The starting design is a nanobody that has no well-defined seat on its target, an RNA-binding protein from Bacteroidota (possibly a single domain of it).

Target sequence: MKPQTTKLPPRVVIFPKDVENITGRRGRTARKLLQKIRDALGKSKNDFITVKEFCLFTGIDEELVKDFLHL

Starting nanobody: QWQLVESGGGLVQAGGSLRLSCTASGFTVSKYLMGWYRQTAGNEREWVAFIYGNGSILYADSVKGRFTISRDNAKNTVYLQMNSLKPEDTAVYYCAAFEILFTFRFHWGQGTPVTVSS

Structure prediction before any mutation:
């Protein structure tokens, strides 16, 4: 076990790298998925997508997604 | 072939209630993300509420506590119960269905107008 010197707070937002890790989709497709969610929610291209929003739109279990977000 | 038909709009006084219905054909509402949007003249559609197959729900801040999204899977219908209506809720309300992982398709109903008088 490599040392973990600081306990980080759980992340509440999803980035393209998270989408790649969770879905197996590559970077361009992962960014497109997040942009589609932004479009549906009326968000701008720079707005964050939350774990709840991502799970709502993809149907992926929130607990499973949270496991991927604790790096 | 996906079709969405809204109903239940009308004129109501501020403080009143309406229930909108959206009946789907060509697909099963419980298998997809369903939502309600609204649009005022000269503006883009804005989302109001979403419901997904596992029962997950999201509301816009402007309607939390006043609006309730629900569905009846036997009737293949999604509802929007609108309580404590305000003049600013006046809009055309649209039902939407989403397939985002496979086809990126968004499907819209024809819209049902709601007018809230002061």
């Amino acid at each position: 076990m490599k040392p973990q010197t600081t306990k980080l707070p759980p992340r509440v937002v999803i980035f393209p790298k998270d989408v790649e890790n969770i879905t197996g989709r590559r970077g361009r497709t992962a960014r497109k998925l997040l942009q589609k969610i932004r479009d549906a929610l009326g968000k701008s291209k720079n707005d964050f997508i939350t774990v709840k929003e991502f799970c709502l739109f993809t149907g992926i279990d929130e607990e499973l997604v949270k496991d991927f977000l604790h790096l | 072939q996906w079709q969405l038909v809204e109903s239940g709009g009308g004129l109501v006084q501020a403080g009143g209630s309406l229930r909108l219905s959206c009946t789907a054909s060509g697909f099963t509402v419980s298998k997809y993300l369903m939502g309600w949007y609204r649009q005022t003249a000269g503006n883009e559609r804005e989302w109001v509420a979403f419901i997904y197959g596992n029962g997950s729900i999201l509301y816009a801040d402007s309607v939390k506590g006043r609006f309730t999204i629900s569905r009846d899977n036997a009737k293949n219908t999604v509802y929007l119960q609108m309580n404590s209506l305000k003049p600013e809720d006046t809009a055309v309300y649209y039902c939407a269905a989403f397939e985002i992982l496979f086809t990126f398709r968004f499907h819209w109903g024809q819209g049902t107008p709601v007018t809230v008088s002061s």

All structures and binding outcomes here are computed, and none has been checked by experiment. Residues are numbered sequentially along each chain, not by an antibody scheme. Each round makes a mutation in the reference, the best design so far, and is compared with it.

## Round 1: F50D

Q: What happens when F50D puts an acid in the binder's CDR2?

A: Predicted binding is reduced, so the start remains the reference. Neither design docks reliably enough for contacts to explain this, though a charged side chain is generally a poor substitute for a nonpolar ring.

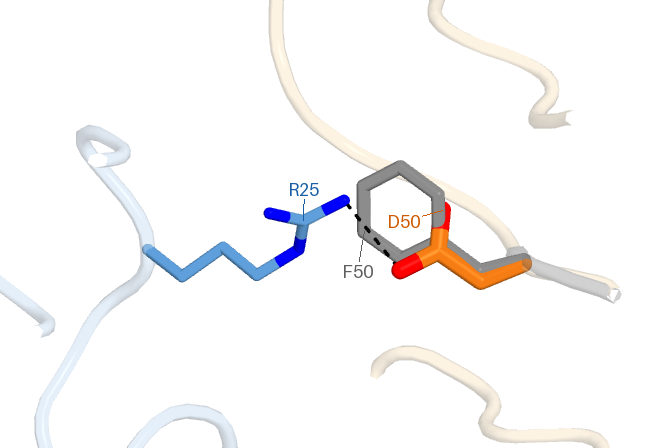
F50D near target R25, with the old binder laid onto the new pose, the old side chain gray, the new one orange and the target blue. Dashes in these pictures mark polar contacts in a single prediction; the text follows the consensus of the predictions, so the two can differ.

## Round 2: F104L

Q: How does F104L, which trades a ring in the binder's CDR3 for leucine, fare?

A: It ranks about the same and is not kept. Both side chains are hydrophobic, but with the pose unsettled we cannot say what either touches.

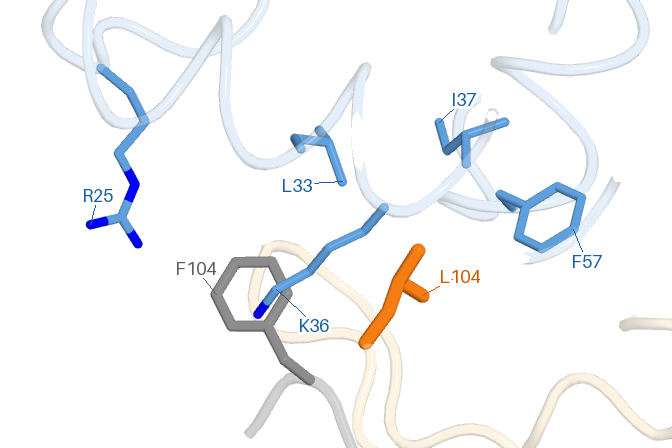
F104L with target R25, L33, K36, I37 and F57.

## Round 3: L33F

Q: What does L33F, a larger side chain in the binder's CDR1, do?

A: The variant is predicted to bind more weakly and is dropped. The position may have little room for bulk, although there is no dependable pose to confirm that.

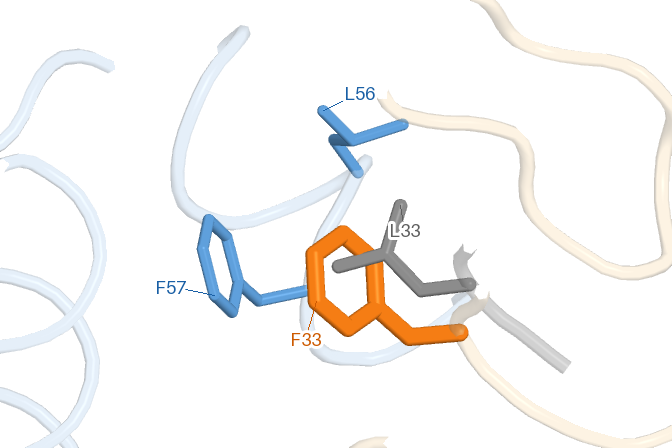
Binder mutation L33F beside target L56 and F57.

## Round 4: F50I

Q: Suppose the binder takes F50I, which is nonpolar but has no ring. What follows?

A: It ranks lower, and F50 stays. The docking remains uncertain, but the result suggests that hydrophobicity alone is not enough here.

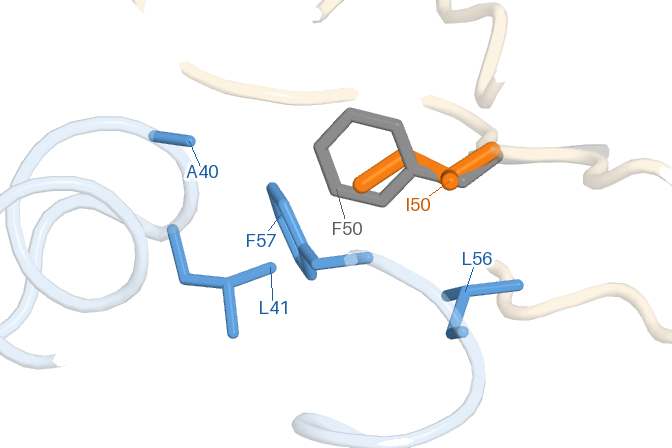
F50I with target A40, L41, L56 and F57.

## Round 5: F106M

Q: What comes of F106M, which puts a flexible methionine in the binder's CDR3?

A: Predicted binding is essentially unchanged, and F106 is retained. Since neither design has a settled placement, this says little about what a formed interface would tolerate.

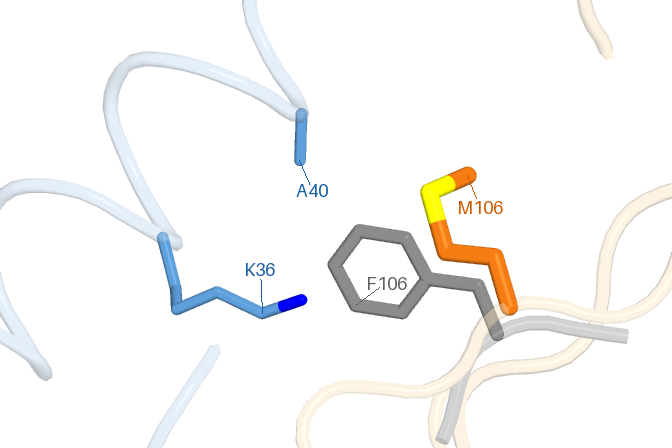
F106M near target K36 and A40.

## Round 6: F50N

Q: How does the binder respond to a neutral, polar amide, F50N?

A: The mutation is predicted to weaken binding and is set aside. There are still no trustworthy contacts, but aspartate, isoleucine and asparagine all trail phenylalanine, which points to a preference for a large aromatic side chain.

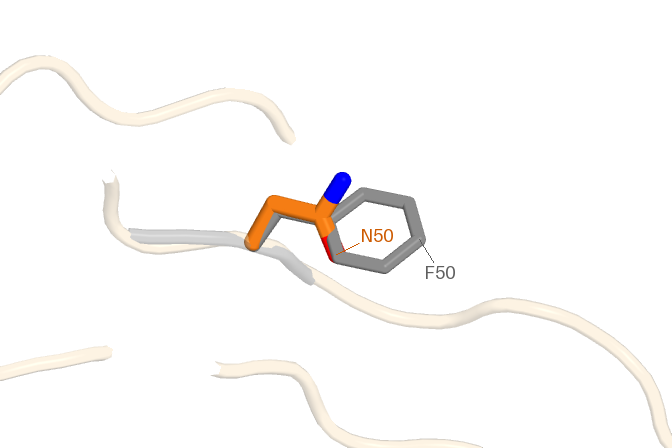
F50N, with the old binder laid onto the new pose and no target residue close enough to draw.

## Round 7: L101I

Q: Does L101I, which moves a side-chain branch in the binder's CDR3, make a difference?

A: The ranking holds about level, so L101 stays. The two isomers share size and greasiness, and neither gives a clear binding mode.

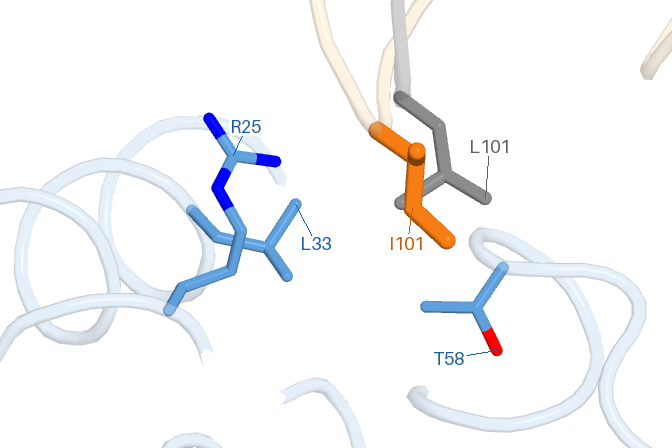
L101I with target R25, L33 and T58.

## Round 8: L101E

Q: And what if L101E gives the same binder position a negative charge?

A: Predicted binding is again about unchanged, and the start is still the reference. The position seems permissive, though the placement is too uncertain to show why.

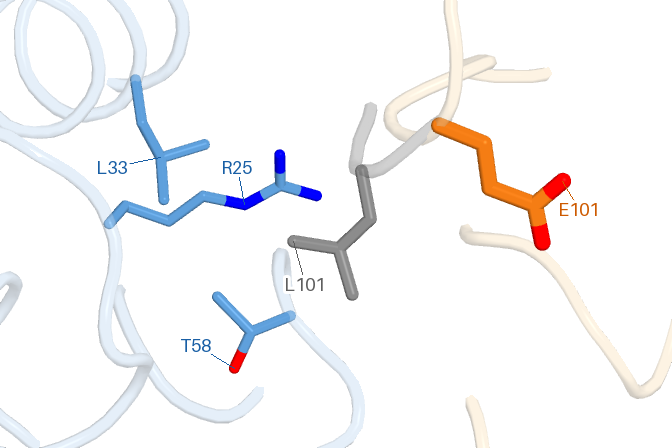
L101E with target R25, L33 and T58.

## Round 9: Y52F

Q: What is the effect of Y52F, which removes a hydroxyl from the binder's CDR2?

A: Predicted binding is improved, and this variant becomes the reference. The tyrosine design had no reliable pose, whereas F52 now rests against L56 and F57 on a target helix. A plausible reading is that this nonpolar patch suits a plain ring, since burying a hydroxyl without a hydrogen-bond partner is costly.

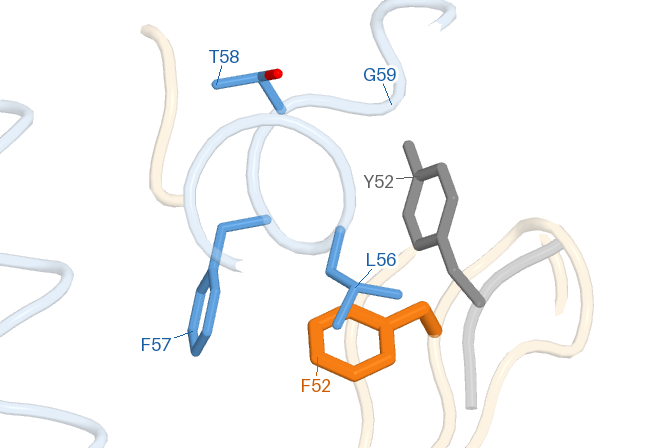
Y52F with target L56, F57, T58 and G59.

## Round 10: L33A

Q: With F52 in place, how does L33A, a smaller side chain in the binder's CDR1, compare?

A: It ranks far higher and is carried forward. Alanine touches target F57 just as leucine did, and the contacts that change are in CDR3. Binder F98 now meets target A40, binder I100 reaches target L33, and the backbone of binder F104 hydrogen-bonds to target K36, while binder F102 leaves target R25.

Leucine may have been propping the surfaces apart, which would also fit the lower rank of the bulkier phenylalanine in round 3. A smaller residue can help by letting others settle.

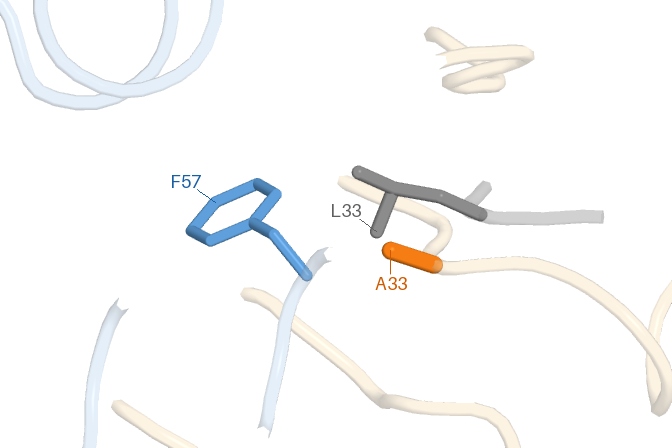
Binder mutation L33A beside target F57.

## Round 11: L101E

Q: What does the binder mutation L101E do in this new reference?

A: Predicted binding stays about the same, and leucine is kept. L101 lies against target T58 and hydrogen-bonds through its backbone to target R25, whereas glutamate only grazes R25. No salt bridge appears despite the opposite charges, and the contacts do not explain why the losses cost so little.

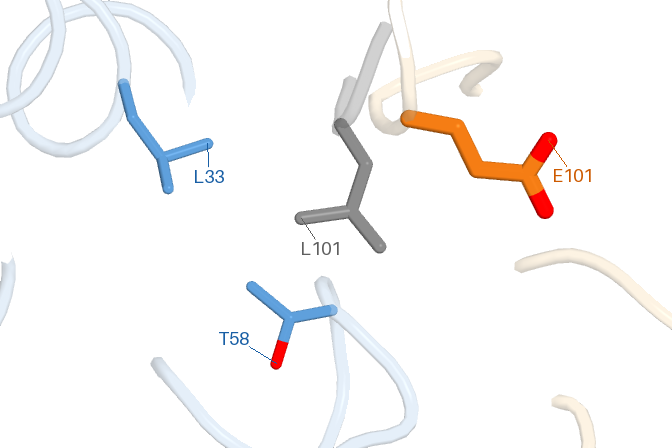
L101E near target L33 and T58.

## Round 12: I100R

Q: What happens when I100R brings a long, positive side chain into the binder's CDR3?

A: The variant is predicted to bind far more weakly and is discarded. I100 nestles among target L33, K36, I37 and F57, while arginine finds no lasting contact. Also lost are the hydrogen bonds from binder W47 to the target L41 backbone and from the binder L101 backbone to target R25, along with the packing of binder F106 against target K36. A positive charge probably fits badly in a mostly nonpolar site bordered by lysine, disturbing the wider interface.

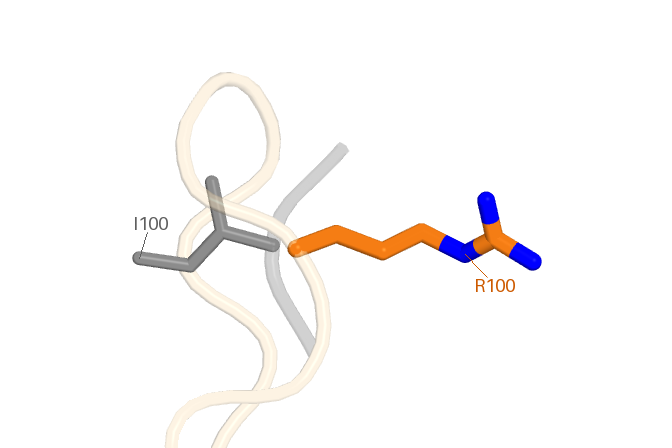
I100R, with the old binder laid onto the new pose and no target residue near enough to show.

## Round 13: F52I

Q: How does F52I, a branched aliphatic residue in the binder's CDR2, perform?

A: Predicted binding is sharply reduced, so F52 stays. The ring lay against target L56 and F57, and with isoleucine the nanobody no longer has a definite pose. The patch seems to need the reach and flat face of phenylalanine.

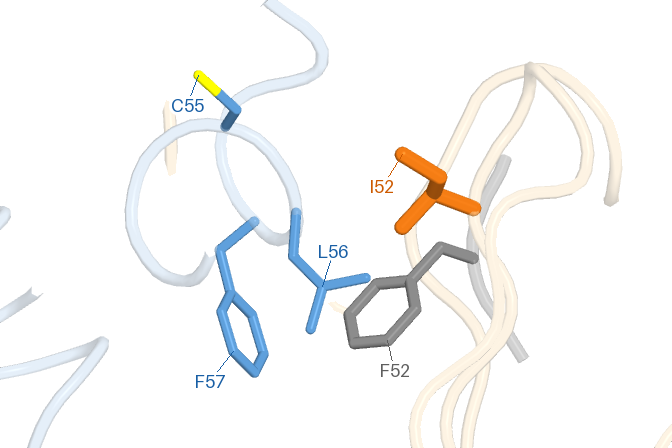
F52I with target C55, L56 and F57.

## Round 14: L101W

Q: Where does L101W, with its large indole in the binder's CDR3, rank?

A: It ranks about level with the reference and is not adopted. Tryptophan keeps leucine's backbone hydrogen bond to target R25 and its contact with T58. It also reaches target T23, L33 and I60 and hydrogen-bonds to the T58 backbone, but binder I100 loses touch with target L33. The gains and the loss may offset each other, so a wider footprint need not improve predicted binding.

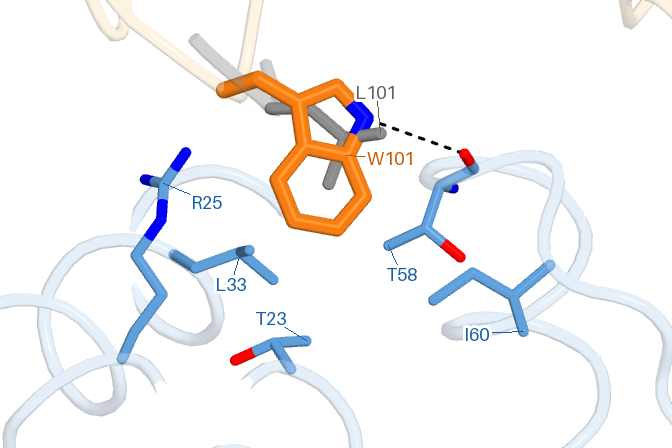
L101W with target T23, R25, L33, T58 and I60.

## Round 15: F104L

Q: What does F104L do now that the binder carries A33 and F52?

A: It is predicted to strengthen binding and joins the reference. Leucine keeps the ring's contacts with target K32, L33 and K36, but gives up target T29 and the backbone hydrogen bond to K36. Elsewhere, binder Y37 gains packing against target A40, and binder L101 against target I60.

The smaller side chain may let the nanobody sit more snugly. The same mutation made no clear difference in round 2, so its effect depends on the rest of the design.

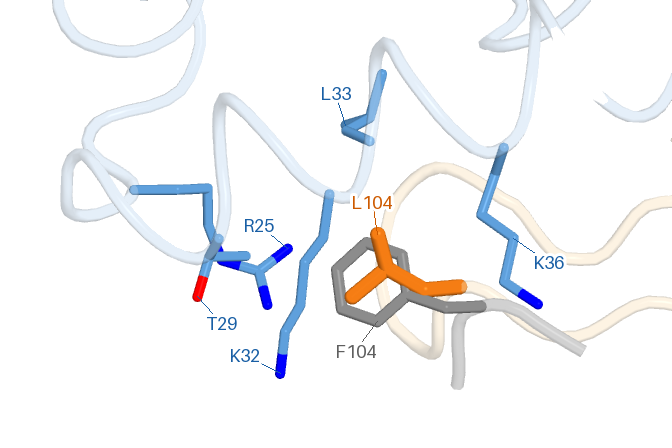
F104L with target R25, T29, K32, L33 and K36.

## Round 16: F52I

Q: What does F52I do now that the binder carries L104?

A: It ranks far lower, and the reference stands. This time isoleucine does touch target L56, but it misses F57, which phenylalanine also covers. That supports the inference that ring-to-ring packing matters here.

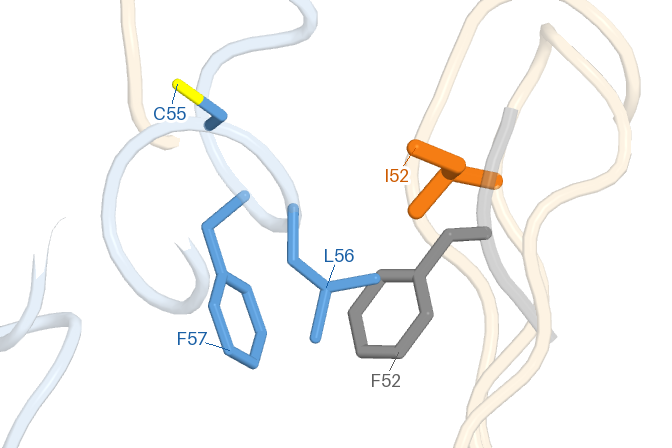
F52I beside target C55, L56 and F57.

## What this target wants

The best design overall comes from round 15 and combines L33A, Y52F and F104L. It ranks far higher than the start and has a confidently predicted interface.

Final nanobody: QWQLVESGGGLVQAGGSLRLSCTASGFTVSKYAMGWYRQTAGNEREWVAFIFGNGSILYADSVKGRFTISRDNAKNTVYLQMNSLKPEDTAVYYCAAFEILFTLRFHWGQGTPVTVSS

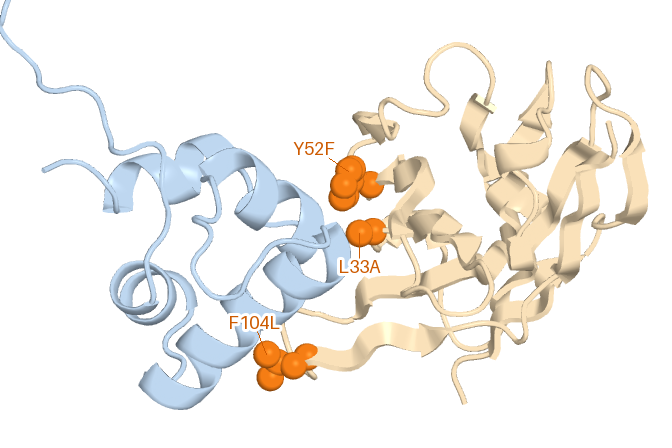
The whole final complex, with the target pale blue, the binder pale orange and the side chains that differ from the start as orange spheres.

The predictions favor a nonpolar surface built around target F57, which binder A33, F50, F52 and F98 all touch. They prefer a small side chain at binder position 33 and phenylalanine at 50 and 52, where the rings also cover target L41 and L56, respectively. From the framework, binder Y37 and W47 hydrogen-bond to the backbones of target A40 and L41, though neither they nor F98 were varied.

In CDR3, the predictions favor hydrophobic residues along the target's helical stretch from K32 to A40. Binder I100 meets target L33, binder L104 lies across target K32, L33 and K36, and binder F106 covers target K36, D39 and A40. Binder position 101 is forgiving, with isoleucine, glutamate and tryptophan each ranking near leucine.

For tighter predicted binding, avoid bulk at binder position 33, loss of the ring at 50 or 52, a ring hydroxyl at 52, and arginine at 100.